Side-chain choices for a minibinder against a GntR-type domain

A binder for this site has to cover a small hydrophobic patch on exposed strands while accommodating the charged side chains and backbone groups around it. Burying the patch is favorable, but taking water away from its polar neighbors is costly unless they find new partners. The target is a bacterial HTH GntR-type domain-containing protein.

Target sequence: MTVDQLDPTPLWEQLAAILRERIRSGDLEPRQVLPSESQLQQEHGVARGTVRRAMQALGEEGWTVTVQGRGTFVAPRESWPKG

The binder is a 94-residue minibinder that meets the target with its third and fourth helices.

Starting binder sequence: SAHYFLAILFSVLRELREEDVPGWIDEAERRFKANEEMNEGERDFAKQFVRFARKRREKLKTLRAAKRFIREFIKLVMEVFGIEPTEEQRRLLQ

Structure prediction before any mutation:
């Protein structure tokens, strides 16, 4: 799944939703490292700023933990937003 | 490095009792803020931890749930940094 350039929803919101779904579905498991910013840019065809904005949202919501110098990891299920 | 962050969380986990549950997140935050030895990365971990706990506070109102939340966050950080728990730490994480 990837972003839809024809959808008026901001690209960073679309990307964040895609990544949330990968986490919810178990495609990205707790403590697993997320694809790098470069990999996400290449996979989705979006600018670096778009990826960074999406990743910031995931971290603020409790889906991911960012570890300086090591990457961004799926947070434990106990940290995920309620649902 | 995650030394001081982990030391503080293990101390919270070790000491937590039923009477401590209503204020446990605020107490953890107080301990993080009082520690002058943590580096920038560790302070970032502390901020992420407290933010996540507060977002889930309605689900963290029992001793069991609070301990599980702390344990799982510790496990994440130890795994990311490749840190092996001591025997005491293993018992606390069970």
């Amino acid at each position: 799944m990837t972003v839809d350039q024809l959808d008026p929803t901001p690209l960073w919101e679309q990307l964040a939703a895609i990544l949330r779904e990968r986490i919810r579905s178990g495609d990205l498991e707790p403590r697993q490292v997320l694809p790098s910013e470069s990999q996400l840019q290449q996979e989705h065809g979006v600018a670096r700023g778009t990826v960074r904005r999406a990743m910031q949202a995931l971290g603020e919501e409790g889906w991911t933990v960012t570890v300086q110098g090591r990457g961004t990891f799926v947070a434990p299920r106990e940290s995920w937003p309620k649902g | 490095s995650a030394h001081y962050f982990l030391a503080i969380l293990f101390s919270v986990l070790r000491e937590l009792r039923e009477e401590d549950v209503p204020g446990w997140i605020d107490e953890a935050e107080r301990r993080f803020k009082a520690n002058e030895e943590m580096n920038e990365g560790e302070r970032d971990f502390a901020k992420q931890f407290v933010r996540f706990a507060r977002k889930r506070r309605e689900k963290l109102k029992t001793l069991r749930a609070a301990k599980r939340f702390i344990r799982e966050f510790i496990k994440l950080v130890m795994e990311v940094f490749g840190i092996e728990p001591t025997e005491e730490q293993r018992r606390l994480l069970q």

Nothing here is measured: structures and effects on binding alike are a model's predictions. Each round edits the running best, initially the starting design, and the edits are carried forward only if they improve on it.

Round 1 makes F81E, on helix 4. Predicted affinity after this edit stands about level with that of the running best. The phenylalanine lies against target V67 and R70, whereas the glutamate forms a salt bridge with R70. Arginine offers both a greasy stem and a charged tip, so one kind of contact may compensate for the other. F81 stays.

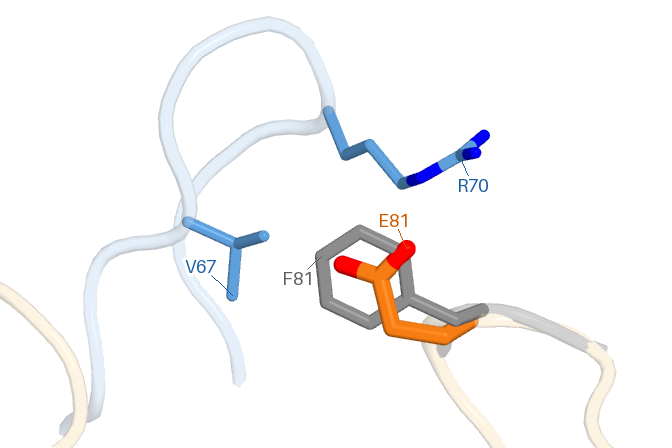
F81E beside target V67 and R70, with the old side chain gray, the new one orange and target residues blue. Only one of the repeated predictions is pictured each time, with dashes for its possible hydrogen bonds; the text counts only contacts that most of the models share.

Round 2 combines D44P/F69M/L76T. After these edits, the computed affinity is much lower. Beforehand, binder D44 only grazes target T66, F69 rests on target E78 and S79, and L76 nestles among target R31, V65 and P76. The variant cannot be placed reliably, so its contacts are unknown. Proline can disrupt a helix and threonine has less hydrophobic reach than leucine, but the blame cannot be assigned to one edit.

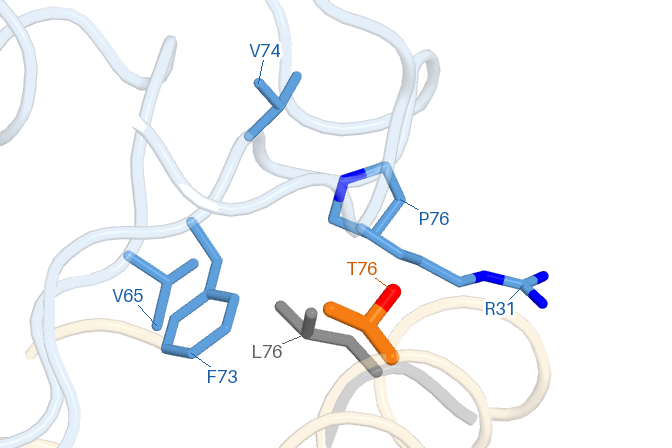
L76T among target R31, V65, F73, V74 and P76.

In round 3, the Q48N/K55Y/K75E form of the binder is predicted to grip the target far less tightly. In the running best, Q48 touches target V65 and hydrogen-bonds to the T66 backbone, K55 lies on target E61, and K75 skims target R31. No dependable arrangement emerges for the variant. Asparagine may be too short for the backbone bond, although the other edits could matter as much.

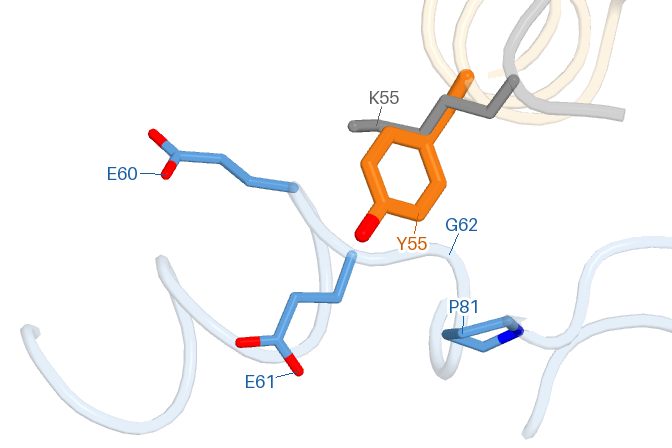
K55Y near target E60, E61, G62 and P81.

Round 4 brings E79D, on helix 4, and the computed verdict is roughly neutral for binding. The shorter acid keeps the salt bridge to target R31 but gives up glutamate's packing against it, and binder E72 loses its own bridge to that arginine. One charge pair there appears sufficient. E79 is retained.

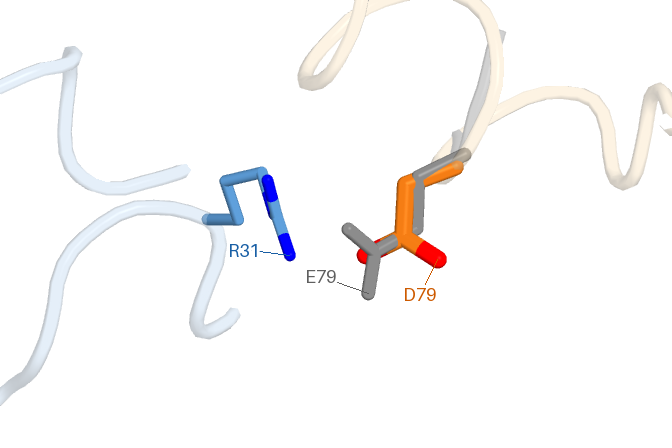
E79D beside target R31.

Carrying F45L in round 5, the binder is expected to bind far more strongly than the running best. On helix 3, the phenylalanine presses on target V65 and V67, while leucine only brushes these and T66. Binder E72 also loses its bridge to target R31. Thinner contacts do not explain the gain; perhaps the ring crowds the strand and leucine lets the helix settle. F45L is carried forward.

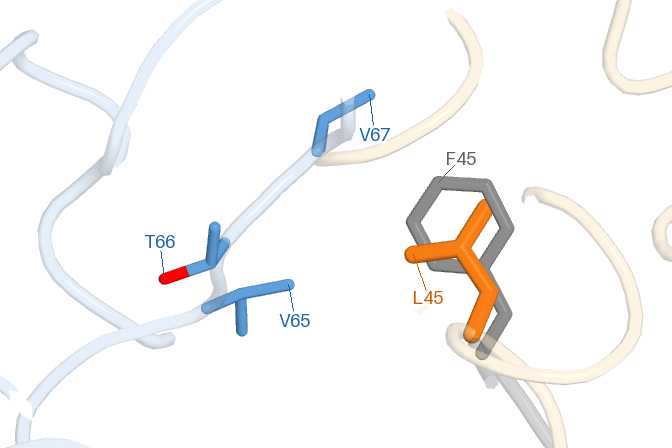
F45L facing target V65, T66 and V67.

Round 6 tries R51A, on helix 3. Relative to the running best, it seems to leave modelled complex formation about unaffected. Arginine hydrogen-bonds to the backbone of target G59; alanine makes no lasting contact, and binder Q48 comes away from target V65. Those interactions apparently bring little net benefit here. R51 remains.

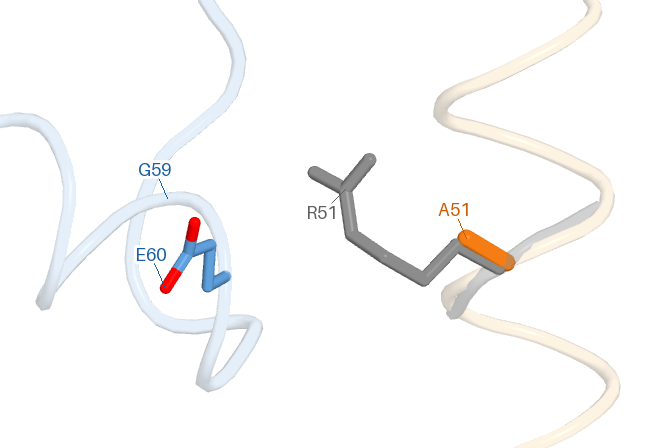
R51A near target G59 and E60.

Round 7 makes V80F, on helix 4. Predicted affinity afterward stands far below that of the running best. Valine fits against target V67, R70 and F73, and with phenylalanine the binder has no well-defined placement. Both residues are hydrophobic, so size is the likely problem: a snug space may have no room for a ring.

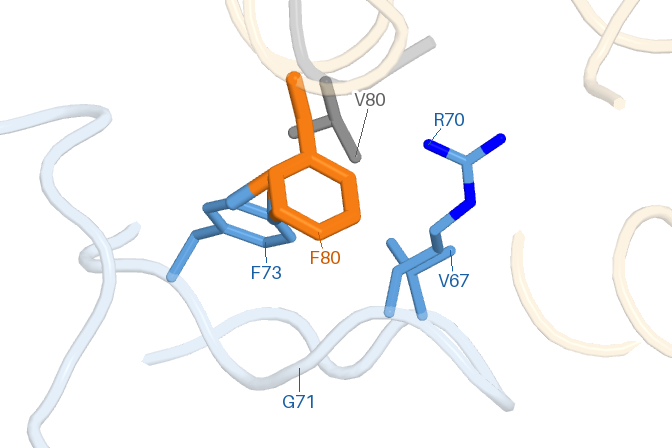
V80F among target V67, R70, G71 and F73.

After E72M in round 8, the computed affinity for the target is much lower. The helix 4 glutamate lies against target P76 and E78, close to the latter's negative charge. Methionine keeps both contacts and removes the apparent repulsion, so the contacts leave this loss unexplained. The acid may help through nearby positive groups, such as target R31, even without a steady salt bridge.

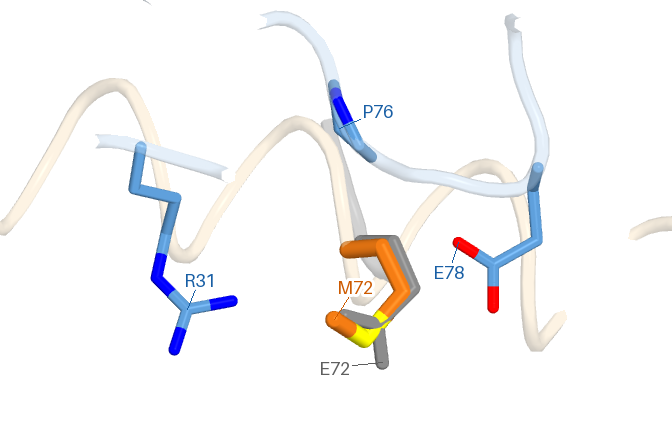
E72M with target R31, P76 and E78.

In round 9, the R51Y/R68N/E79W form is modelled as gripping the target far less tightly. Binder Y51 leans on target E60 in place of the G59 backbone bond. N68 loses arginine's packing and salt bridge with target E78. W79 lies against target R31 and bonds to its backbone, but cannot pair with its charge. Binder Q48, F69 and L76 also shed contacts. Losing both charge pairs is a plausible cause, though neither is tested alone.

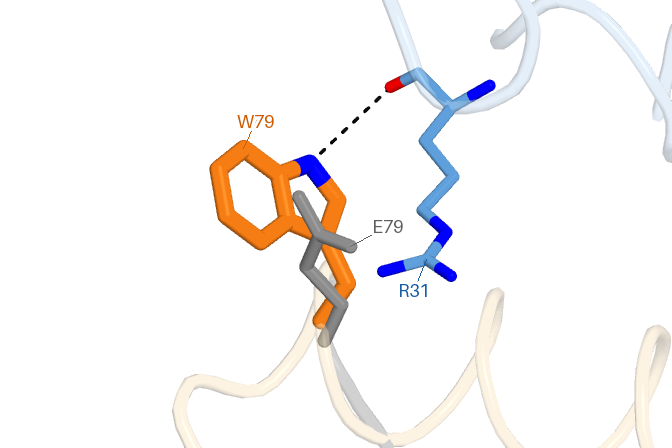
E79W beside target R31.

Round 10 brings K55L, on helix 3, and the predicted verdict is stabilizing for binding. Lysine lies along target E61, whereas leucine only lightly meets E60 and E61, and binder E72 regains its bridge to target R31. Removing a positive charge near acids might look costly, but this lysine makes no salt bridge with them. Leucine may be cheaper to shield from water, or may steady the helix. K55L joins F45L in the running best.

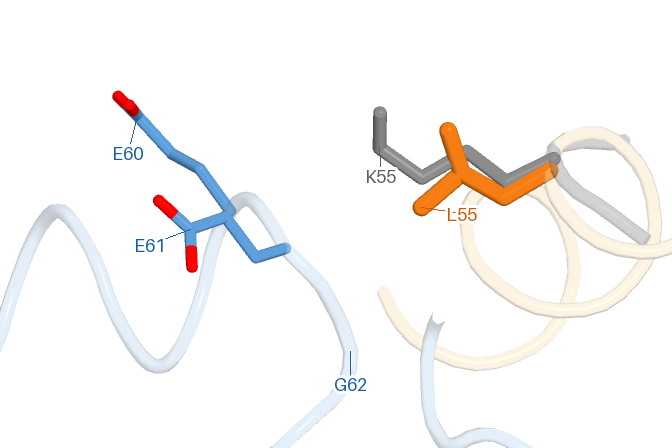
K55L near target E60, E61 and G62.

Round 11 returns to V80F in this new background. Carrying it, the design is predicted to be a much weaker binder than the running best. Here V80 sits against target V67, R70 and F73, and its backbone hydrogen-bonds to R70. Phenylalanine again leaves the placement uncertain, consistent with a local size limit that an edit on the other helix does not relieve.

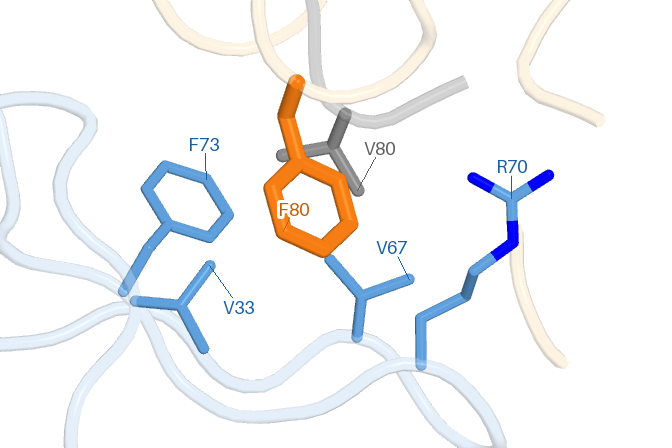
V80F among target V33, V67, R70 and F73.

Round 12 combines R51M/R56H/F73M, which seems to disfavor modelled complex formation relative to the running best. Binder M51 trades the target G59 backbone bond for contact with E60. R56 spans target S79, W80 and P81 and bonds to the W80 backbone, while H56 touches and bonds only to S79. M73 preserves contact with target V65, but binder L76 loses it, F52 leaves target T64, and E72 loses its bridge. Shorter reach at position 56 may contribute.

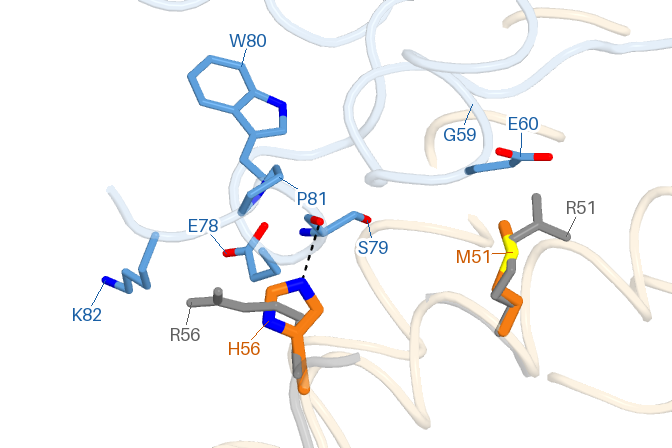
R56H and R51M with target G59, E60, S79, W80 and P81.

Round 13 makes R56L alone. Computed affinity after it stands far below that of the running best. Leucine still meets target S79 but loses W80, P81 and the backbone hydrogen bond. Binder F52 also parts from target S79, and F69 and E72 from target E78. Arginine's length and hydrogen-bond donors probably fasten this target loop to helix 3, supporting neighboring contacts too.

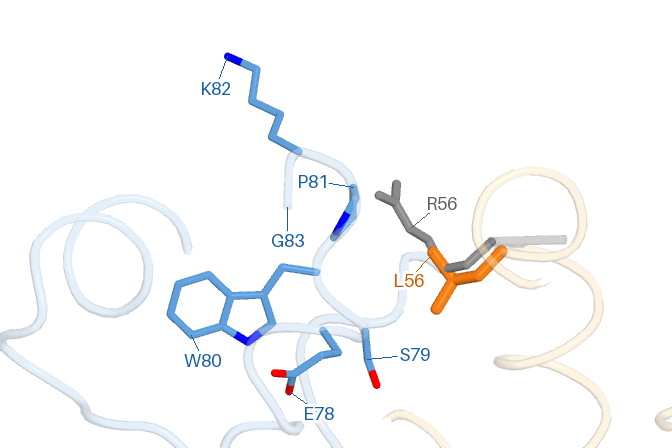
R56L beside target E78, S79, W80 and P81.

Round 14 combines F52H/K59D/F73W. After these edits, the predicted affinity is higher. Binder H52 keeps phenylalanine's contacts with target G62 and S79, gives up T64 and V65, and hydrogen-bonds to S79 and the G59 backbone. Where K59 scarcely reaches target G83, D59 forms a salt bridge with target K82. W73 keeps target V65 and adds P76 and a hydrogen bond to S79. Rings that both pack and bond seem suited to this partly polar surface, but the credit belongs to the set, and all three are carried forward.

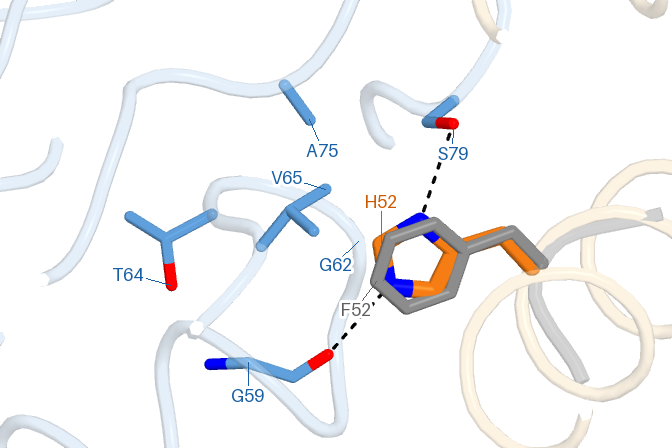
F52H among target G59, G62, T64, V65 and S79.

In round 15, the R51K/H52S/E72Y form is expected to grip the target much less tightly. Binder R51 now bonds to the backbone of target E60, and lysine merely rests on that residue. S52 loses histidine's hydrogen bonds and hardly reaches target S79. Y72 retains target P76 and E78, and binder F69 gains contact with target S79. The result echoes E72M, though shrinking position 52 could also be costly.

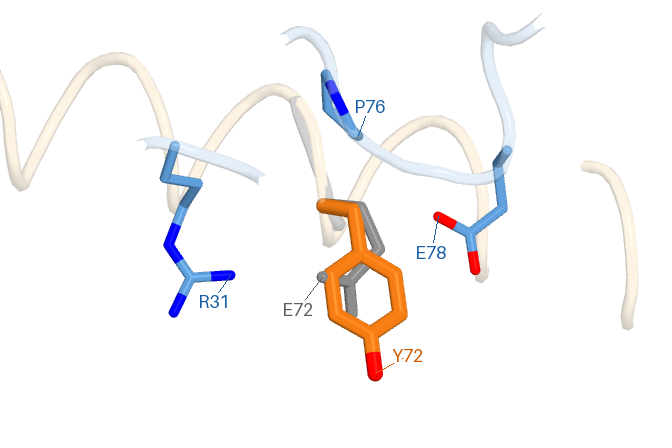
E72Y with target R31, P76 and E78.

Round 16 brings E40D, on helix 3, with a computed verdict of about neutral for binding. Either acid makes only glancing contact with target Q68. Shortening a peripheral side chain while keeping its charge probably changes little that the target can sense. E40 stays.

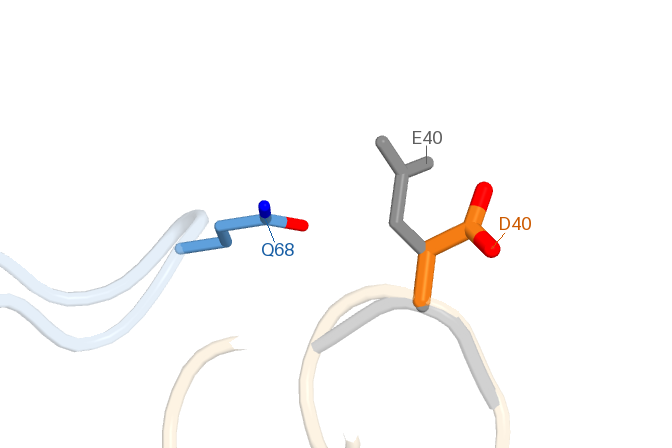
E40D near target Q68.

Carrying F81H in round 17, the design is predicted to bind much like the running best. Histidine remains against target R70 but lacks phenylalanine's contact with V67. Together with F81E, this suggests that the valine contact is dispensable here and that several chemistries can partner the arginine. F81 is kept.

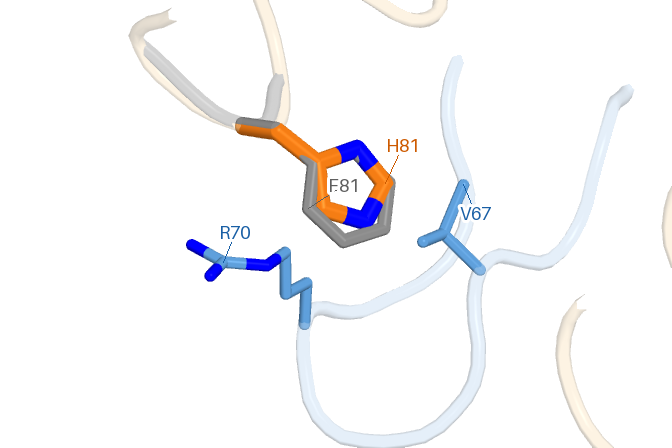
F81H beside target V67 and R70.

Round 18 tries Q48S, on helix 3. Relative to the running best, it seems to disfavor modelled complex formation. Glutamine lies on target V65 and bonds to the T66 backbone; serine just brushes V65. Binder R51 gains a bond to the target G59 backbone as H52 loses its own, and L55 slips off target E61. Serine is polar but probably too short to reach the strand backbone, a reading also compatible with the variant containing Q48N. Q48 stays.

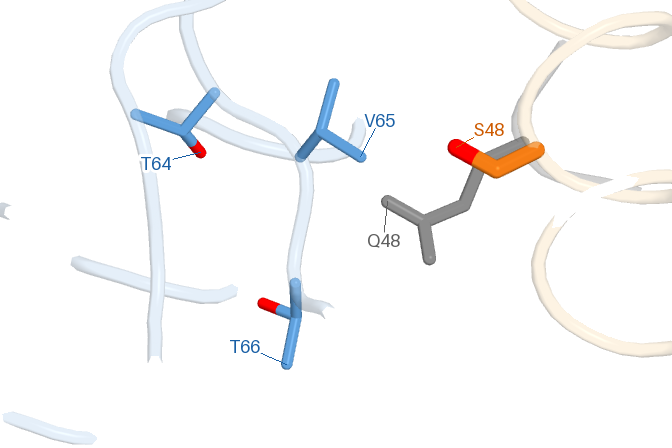
Q48S facing target T64, V65 and T66.

The best design overall is that of round 14, carrying F45L/F52H/K55L/K59D/F73W. It is predicted to bind far better than the start, and its interface is modelled with confidence.

Final binder sequence: SAHYFLAILFSVLRELREEDVPGWIDEAERRFKANEEMNEGERDLAKQFVRHARLRREDLKTLRAAKRFIREWIKLVMEVFGIEPTEEQRRLLQ

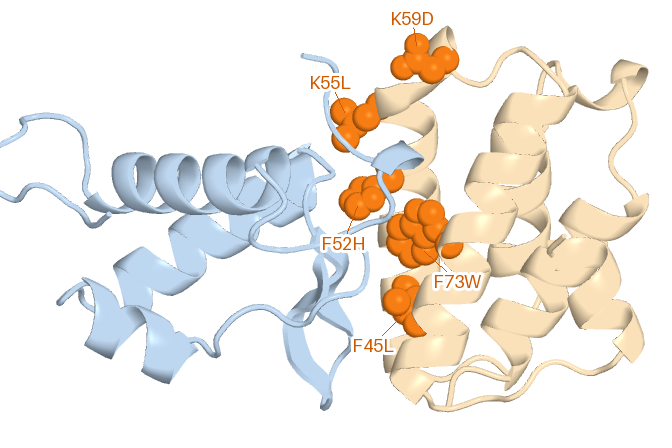
The whole final complex, with the target pale blue, the binder pale orange and side chains that differ from the start as orange spheres.

Over the target's strands, the predictions favor hydrophobic side chains of the right size: leucine over phenylalanine at binder position 45, and valine over phenylalanine at 80. Binder L76 covers target V65 and P76, though it is never varied alone. Around this patch they favor polar side chains long enough to reach the target backbone, with Q48 bonding to target T66 and R56 to target E61, S79 and W80. Leucine is preferred to lysine at 55, and H52, D59 and W73 are favored as a group that engages target S79 and K82.

At the rim, the favored design pairs binder R68 with target E78 and an acid at 79 with target R31, and it keeps E72 despite a like-charged neighbor. Binder positions 40 and 81 tolerate the replacements tried, and 51 tolerates alanine. The predictions argue against phenylalanine's bulk at 45 or 80, shorter side chains at 48 or 56, and trading the acid at 72 for a hydrophobic residue.